Q: The target is V-type ATP synthase subunit F from Candidatus Verstraetearchaeota: MKIVFIGNPGLSYGYKIFGIEPIPVTSKEEFLKAIEKVLRMNDIGIILLDSDFSSLVKDYIRNLKIKTTIPFIIEVPGLKSIPEMDIKLISIKR

The starting design is a 65-residue minibinder: MSLREKKRELLEALKNRDYDKFNELLREIAKENPHYKIIFYIIQSVVEQNEDEDEALKIIVALLA

A model of the two together, with the target as the first chain:
């Protein structure tokens, strides 16, 4: 099972060192094409979508999440959304 | 400590449901290397987007495997 990130090339290094395959895109059109390509692959368990792009096609992403059980589709912060050094503790129910 | 070892410790804490340790480890990892802040954002996004705790944990385990 593989994990891919589709989004800004500037985030590729961080994803790659964590073992997540980056698929760099520079336009909304490339973003949509990359999603469709990944959905045709049989070995992808999780797709991480750059919210700088996914916010441009909200209805498409919403419908995709409703229709798709596997892979899991998670929207993640893009370059414009990344907070500086402010790291919040993750609250997982005890 | 290597990234592989860090992932293993995170998984062990999660398996033991030791969320205090899990969060402490994540904080230490992000301090050591700013590029690892991405893992915080991914895990936070998973938790926010998956109301079912068991579903969120399944995804987090898959991220760390």
């Amino acid at each position: 099972m593989k994990i891919v990130f589709i989004g800004n090339p500037g985030l590729s290094y961080g994803y790659k060192i964590f073992g997540i395959e980056p698929i760099p895109v520079t336009s909304k059109e490339e973003f949509l094409k990359a999603i469709e390509k990944v959905l045709r692959m049989n070995d992808i368990g999780i797709i991480l979508l750059d919210s700088d792009f996914s916010s441009l096609v909200k209805d498409y992403i919403r419908n995709l999440k409703i229709k798709t059980t596997i892979p899991f589709i998670i929207e993640v912060p893009g370059l414009k959304s990344i907070p500086e050094m402010d790291i919040k503790l993750i609250s997982i129910k005890r | 400590m290597s990234l592989r070892e860090k992932k293993r410790e995170l998984l062990e804490a999660l398996k033991n449901r030791d969320y205090d340790k899990f969060n402490e480890l994540l904080r230490e990892i992000a301090k050591e290397n700013p590029h690892y802040k991405i893992i915080f954002y991914i895990i936070q996004s998973v938790v926010e987007q998956n109301e079912d705790e068991d579903e969120a944990l399944k995804i987090i385990v898959a991220l760390l495997a």

How does it sit?

A: All structures and binding effects here are computed, not measured. The binder's third helix runs from the target's helical Y13, G14, Y15, I17 and F18 across its strand residues L48 and I74. The first helix touches target F18, the second meets the target's tail from I87 onward, and the fourth covers target I3, I46 and F72. Each variant is compared with the parent, the best design so far.

Q: Binder L57, K58 and L64 touch target I92, F72 and F18, respectively. Is the binder improved by L57P, K58I and L64A?

A: It appears not; predicted binding worsens sharply. No reliable complex emerges. Proline may disrupt the fourth helix, while alanine offers target F18 less surface.

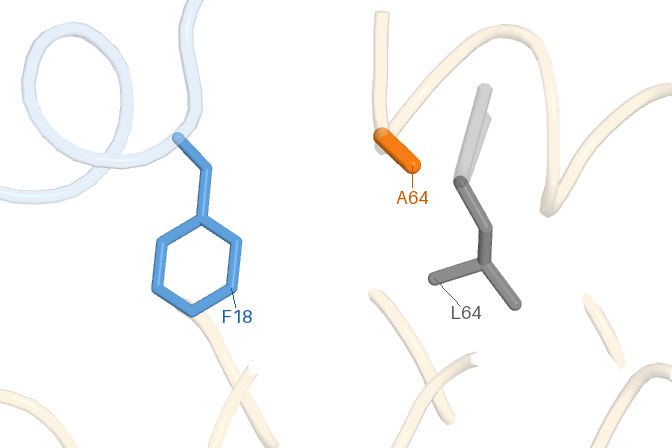
Binder L64A beside target F18, with the old side chain gray, the new one orange and target residues blue. Only one of the repeated predictions is pictured each time, with dashes for its possible hydrogen bonds; a bond that most other predictions lack is treated as absent in the text.

Q: Binder F22 touches target I92, N23 hydrogen-bonds to the target's I90 backbone, E53 meets target K93, and A62 grazes target M1, I3 and I46. How does F22K, N23F, E53D and A62V stack up against the parent?

A: Far behind in predicted binding, with no dependable pose. Lysine plausibly suits the hydrophobic target I92 poorly, though any of the replacements could contribute.

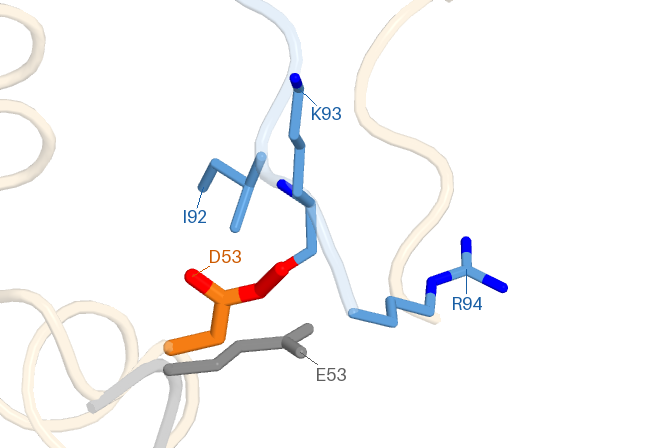
Binder E53D with target I92, K93 and R94.

Q: Binder R27 touches target L89, F40 touches target I87, and I42 lies against target Y15 and L48. Are R27A, F40Y and I42T harmful or helpful?

A: Helpful, by prediction, and this variant becomes the parent. Binder A27 loses its contact, but Y40 adds target I90 and a hydrogen bond to the K88 backbone. Binder T42 hydrogen-bonds to target Y15 and touches L48 and V76. Both new hydroxyl-bearing residues probably help by adding polar anchors while retaining packing.

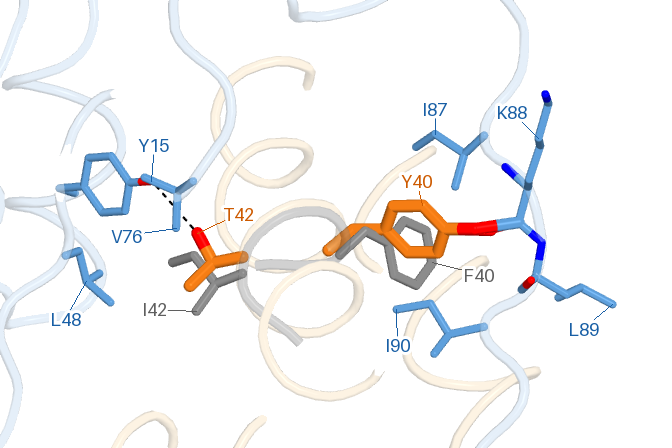
Binder I42T and F40Y with target Y15, L48, V76, I87, K88 and I90.

Q: Binder N23 bonds to the target's I90 backbone, K31 and N50 graze target I87 and I74, and I59 touches target I46 and F72. Tell me whether N23G, K31R, N50S and I59A leave binding better or worse.

A: Better in the model, so all are carried forward. Binder G23 gives up its bond, and A59 keeps only target F72. However, binder R31 bonds to the target's I87 backbone, and the backbones of binder S50 and V47 bond to target R94. These new holds on the tail may outweigh the losses.

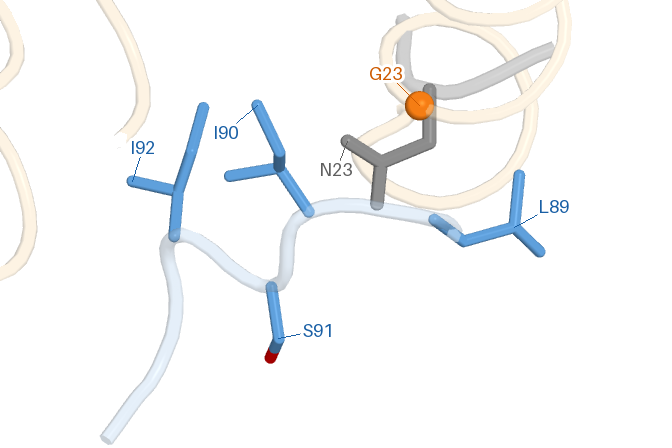
Binder N23G beside target L89, I90, S91 and I92.

Q: Binder L3, S45 and E55 rest on target F18, V76 and F72, respectively. Estimate whether L3V, S45F and E55A improve, impair or maintain binding.

A: They likely impair it severely. Binder V3 keeps its partner, A55 loses contact, and F45 spreads over target E75, V76 and P77. Binder Y41 lets go of target P77 and P83, suggesting that the new ring crowds it.

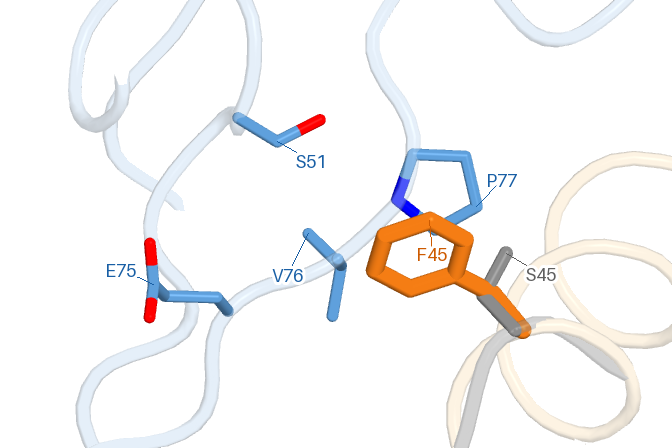
Binder S45F with target E75, V76 and P77, the old binder laid onto the new pose.

Q: Binder R31 bonds to the target's I87 backbone, while I39, S45 and I60 touch target F18, V76 and I92. What do R31E, I39A, S45K and I60L do to the strength of the complex?

A: They are predicted to weaken it greatly. Binder A39 still meets target F18, but L60 only brushes target I92, and K45 puts a charge near the nonpolar target V76 and P77. Glutamate cannot donate arginine's hydrogen bond, so the tail may be less secure.

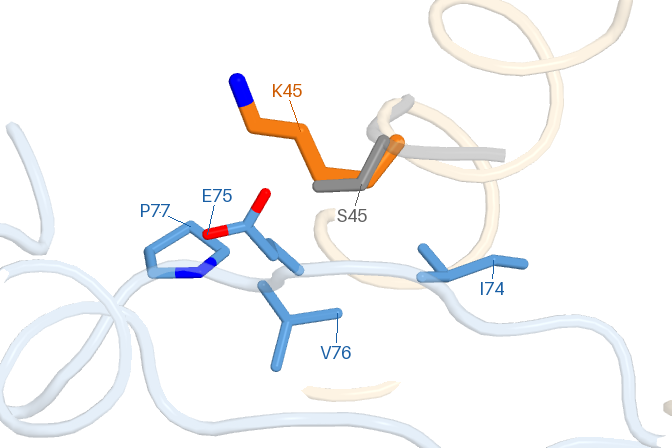
Binder S45K beside target I74, E75, V76 and P77.

Q: Binder S45 touches target V76, V47 touches target I92 and bonds to R94, and A62 grazes target M1, I3 and I46. Do S45G, V47A and A62E improve the binder?

A: Apparently not; modelled binding falls steeply. Binder G45 leaves target V76, A47 keeps target I92 without the bond, and E62 meets target M1. Trimming the central helix probably costs packing, and glycine may destabilize it.

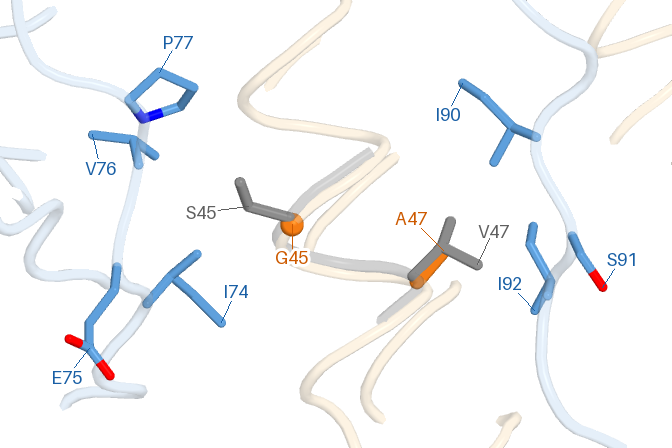
Binder V47A and S45G with target I74, V76, I90 and I92.

Q: Binder L26 skims target I90. Binder Y41 touches target P77, I82 and P83, bonding to the last one's backbone, and T42 bonds to target Y15. How does L26I, Y41M and T42V compare with the parent?

A: Far behind, as predicted, and the binder shifts position. Binder I26 engages target I90, M41 meets target V76, P77 and M85, and V42 keeps target L48. Both hydrogen bonds vanish. Valine matches threonine's shape without its hydroxyl, hinting that this group helps position the helix.

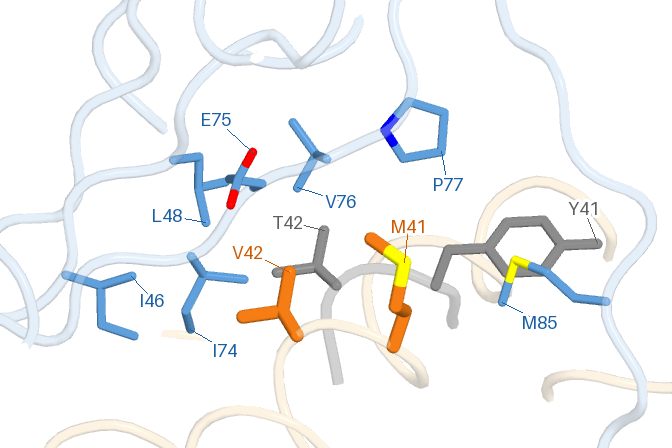
Binder Y41M and T42V with target L48, V76, P77 and M85.

Q: Binder L3 touches target F18, A30 grazes target I87, and Q44 touches target I90. Are L3I, A30L and Q44M harmful or helpful?

A: The prediction is harmful. Binder I3 stays on target F18, while L30 moves to target M85 and M44 to target I92. Binder Y19 loses target I92 and V47 its bond to target R94, so the new side chains may unsettle the tail.

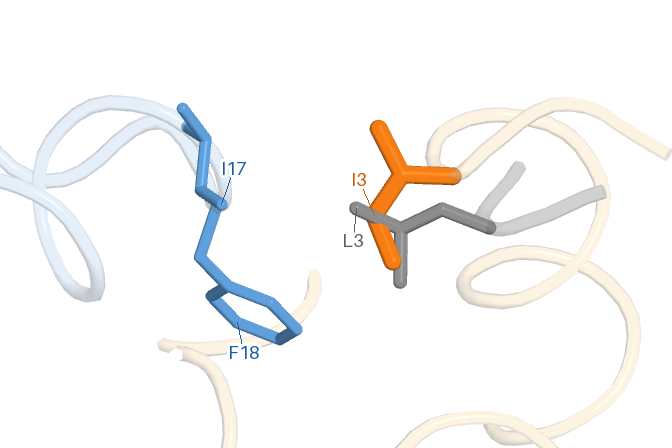
Binder L3I beside target I17 and F18.

Q: Binder L3 touches target F18, H35 touches target Y13, and Y41 lies on target P77, I82 and P83. Tell me whether L3I, H35Y and Y41A leave binding better or worse.

A: Better in the prediction, making this the new parent. Binder I3 adds target I17, and Y35 adds target G14. Binder A41 loses tyrosine's backbone bond but fits against target P77, I82 and M85, while binder K37 gains a bond to the target's I82 backbone. Removing the ring may let that loop settle closer, although no replacement is tested alone.

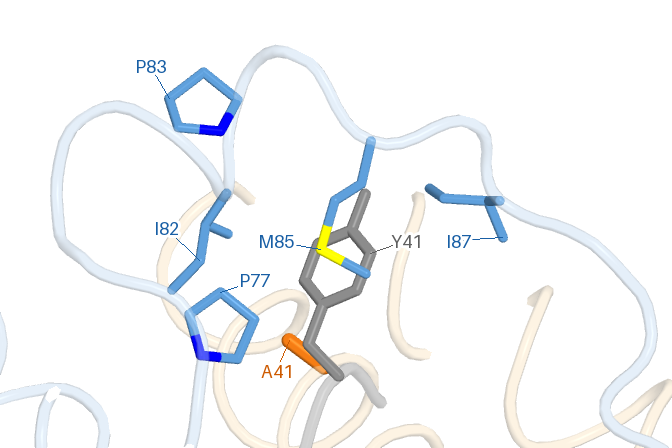
Binder Y41A among target P77, I82, P83, M85 and I87.

Q: Binder K7 bonds to the target's F18 backbone, I39 also touches F18, and S45 touches target V76. Estimate the effect of K7R, I39L and S45A on binding.

A: They likely impair it. All keep their partners, though binder I3 loses target F18 and Y40 loses a bond to the target's D86 backbone. The contacts offer no clear cause.

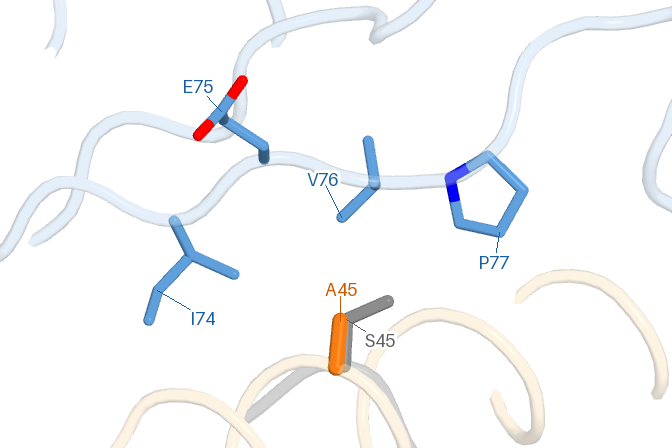
Binder S45A beside target I74, E75, V76 and P77.

Q: Binder S50 grazes target F72, E53 grazes target I92 through R94, and L63 touches target I3. What do S50D, E53M and L63F do to the complex?

A: They weaken it markedly in the model. Binder D50 and M53 make no lasting contact, while F63 extends to target F18 and G19. Binder I3 and K7 both lose target F18, suggesting that the ring displaces them.

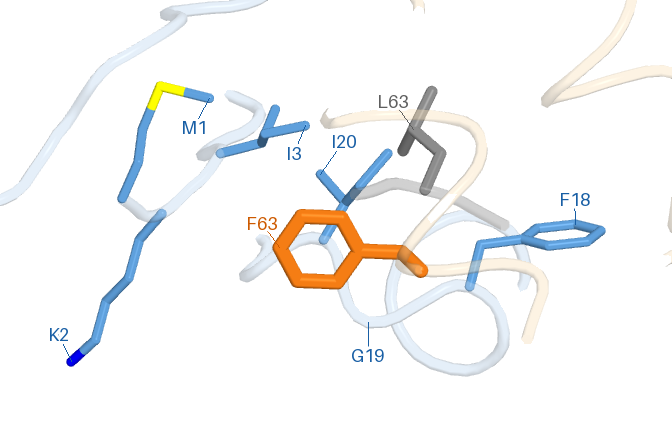
Binder L63F with target I3, F18 and G19, the old binder laid onto the new pose.

Q: Binder I38 touches target L11, G14 and Y15, A59 touches target F72, and V61 has no regular partner. Is the binder improved by I38L, A59M and V61K?

A: It appears not; predicted binding worsens. Binder M59 adds target I46 and I74, K61 stays unengaged, and L38 loses target L11. Isoleucine's branching may fit this spot better.

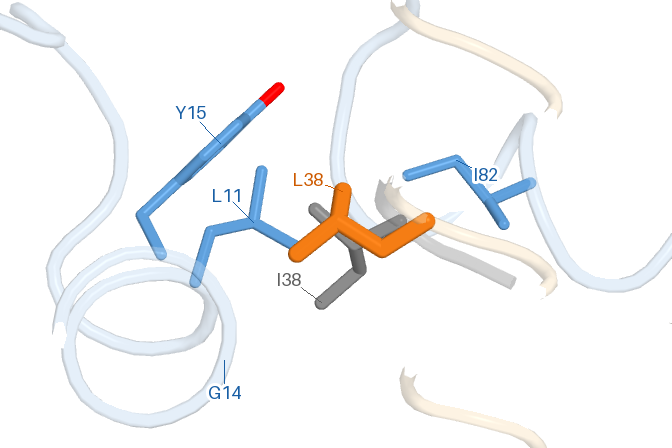
Binder I38L with target L11, G14, Y15 and I82.

Q: Binder Y35 and I38 cover target L11, Y13, G14 and Y15, while Q44 and S45 touch target I90 and V76. How does Y35F, I38E, Q44E and S45R stack up?

A: Far behind the parent in predicted binding, and its placement is uncertain. Burying new charges against largely nonpolar surfaces is probably costly.

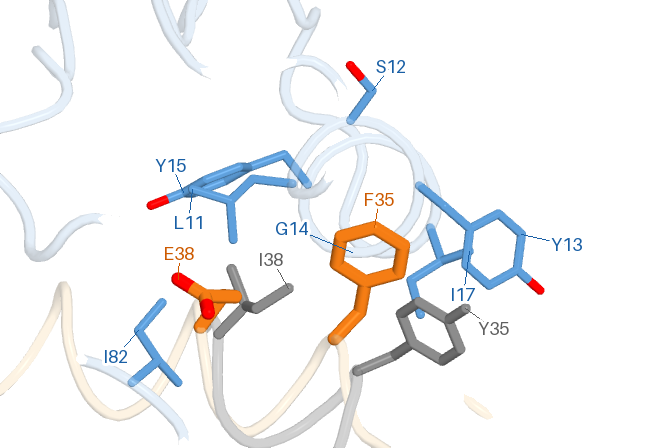
Binder I38E and Y35F near target L11, Y13, G14 and Y15, the variant laid onto the earlier design's pose.

Q: Binder A30 touches target I87, V47 touches target I90 and I92, and E53 skims the target's last residues. Are A30F, V47A and E53I harmful or helpful?

A: Very harmful, by prediction, with no trustworthy pose. Phenylalanine may crowd the target's tail while alanine removes support from beneath it.

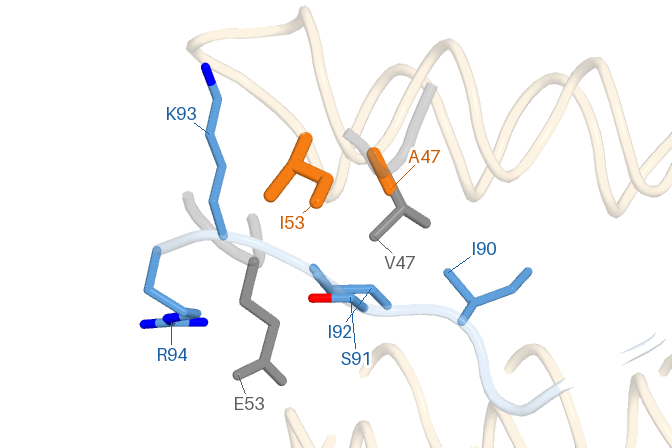
Binder V47A and E53I with target I90 through R94.

Q: Binder I3 touches target I17 and F18, S45 touches target V76, and L63 touches the target's own I3. Tell me whether I3K, S45Y and L63W leave binding better or worse.

A: Much worse in the model, which finds no convincing arrangement. Large rings probably lack room at binder positions 45 and 63, echoing the earlier phenylalanines.

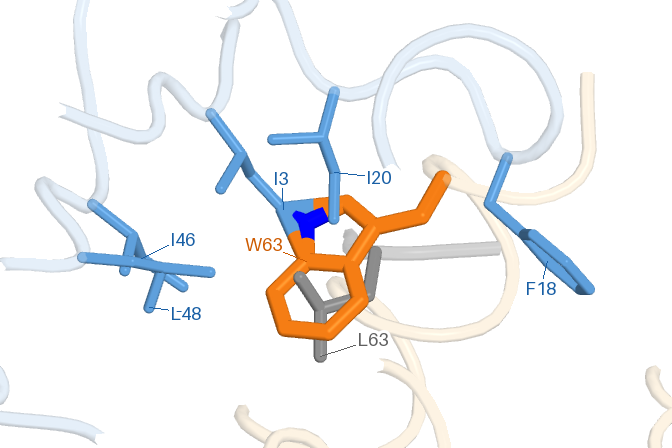
Binder L63W near target I3, F18, I20, I46 and L48.

Q: Binder I3 touches target I17 and F18, while V46, E55 and L57 touch target I74, F72 and I92. Estimate the effect of I3Q, V46I, E55F and L57A.

A: They likely impair binding badly. Binder I46 and F55 keep their partners, but Q3 scarcely reaches its own and A57 loses contact. Weaker hydrophobic packing at the target's helix and tail may explain it.

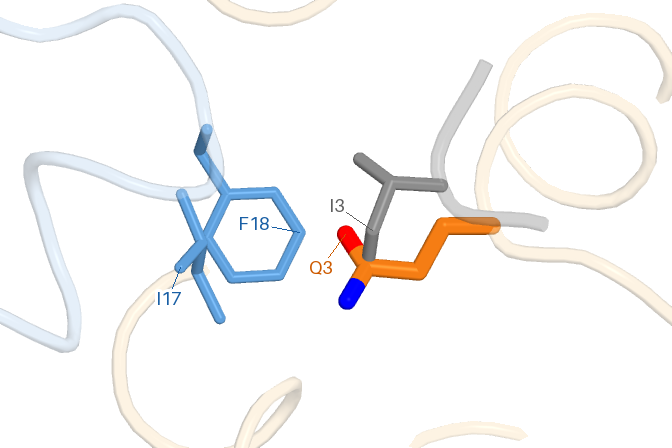
Binder I3Q beside target I17 and F18.

Q: Which design comes out best?

A: It carries L3I, N23G, R27A, K31R, H35Y, F40Y, Y41A, I42T, N50S and I59A, has a confidently modelled interface, and is predicted to bind far better than the start: MSIREKKRELLEALKNRDYDKFGELLAEIARENPYYKIIYATIQSVVEQSEDEDEALKAIVALLA

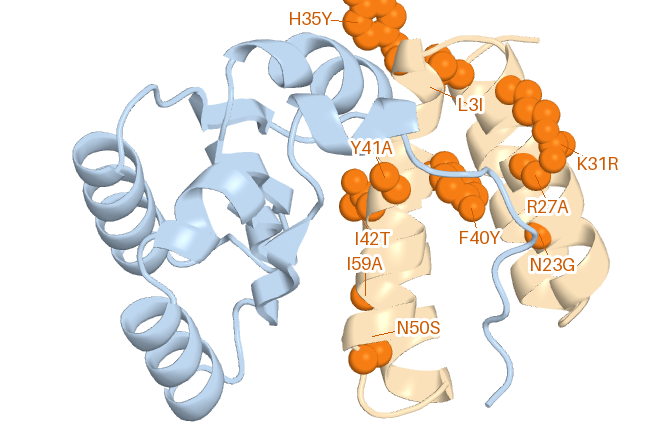
The final complex, with the target pale blue, the binder pale orange and side chains that differ from the start as orange spheres.

Q: What does this target want from a binder?

A: The predictions favor close hydrophobic packing with well-placed hydrogen bonds. Binder I3, Y35, Y36, I38 and I39 cover the target's helix from L11 to F18. Over the target's strands, a hydroxyl at binder 42 reaches target Y15, beside a small serine at 45 and valine at 46. Alanine at binder 41 appears to leave room for K37 and Y40 to bond to the target's loop backbone. Nonpolar binder F22, I43, V47, L57 and I60 hold target I90 and I92.

The predictions disfavor bulk at binder 30, 45 and 63, glycine at 45, polar or charged residues at 3 and 38, and trimming 47 or 57. Because the replacements come in groups, these preferences remain inferences.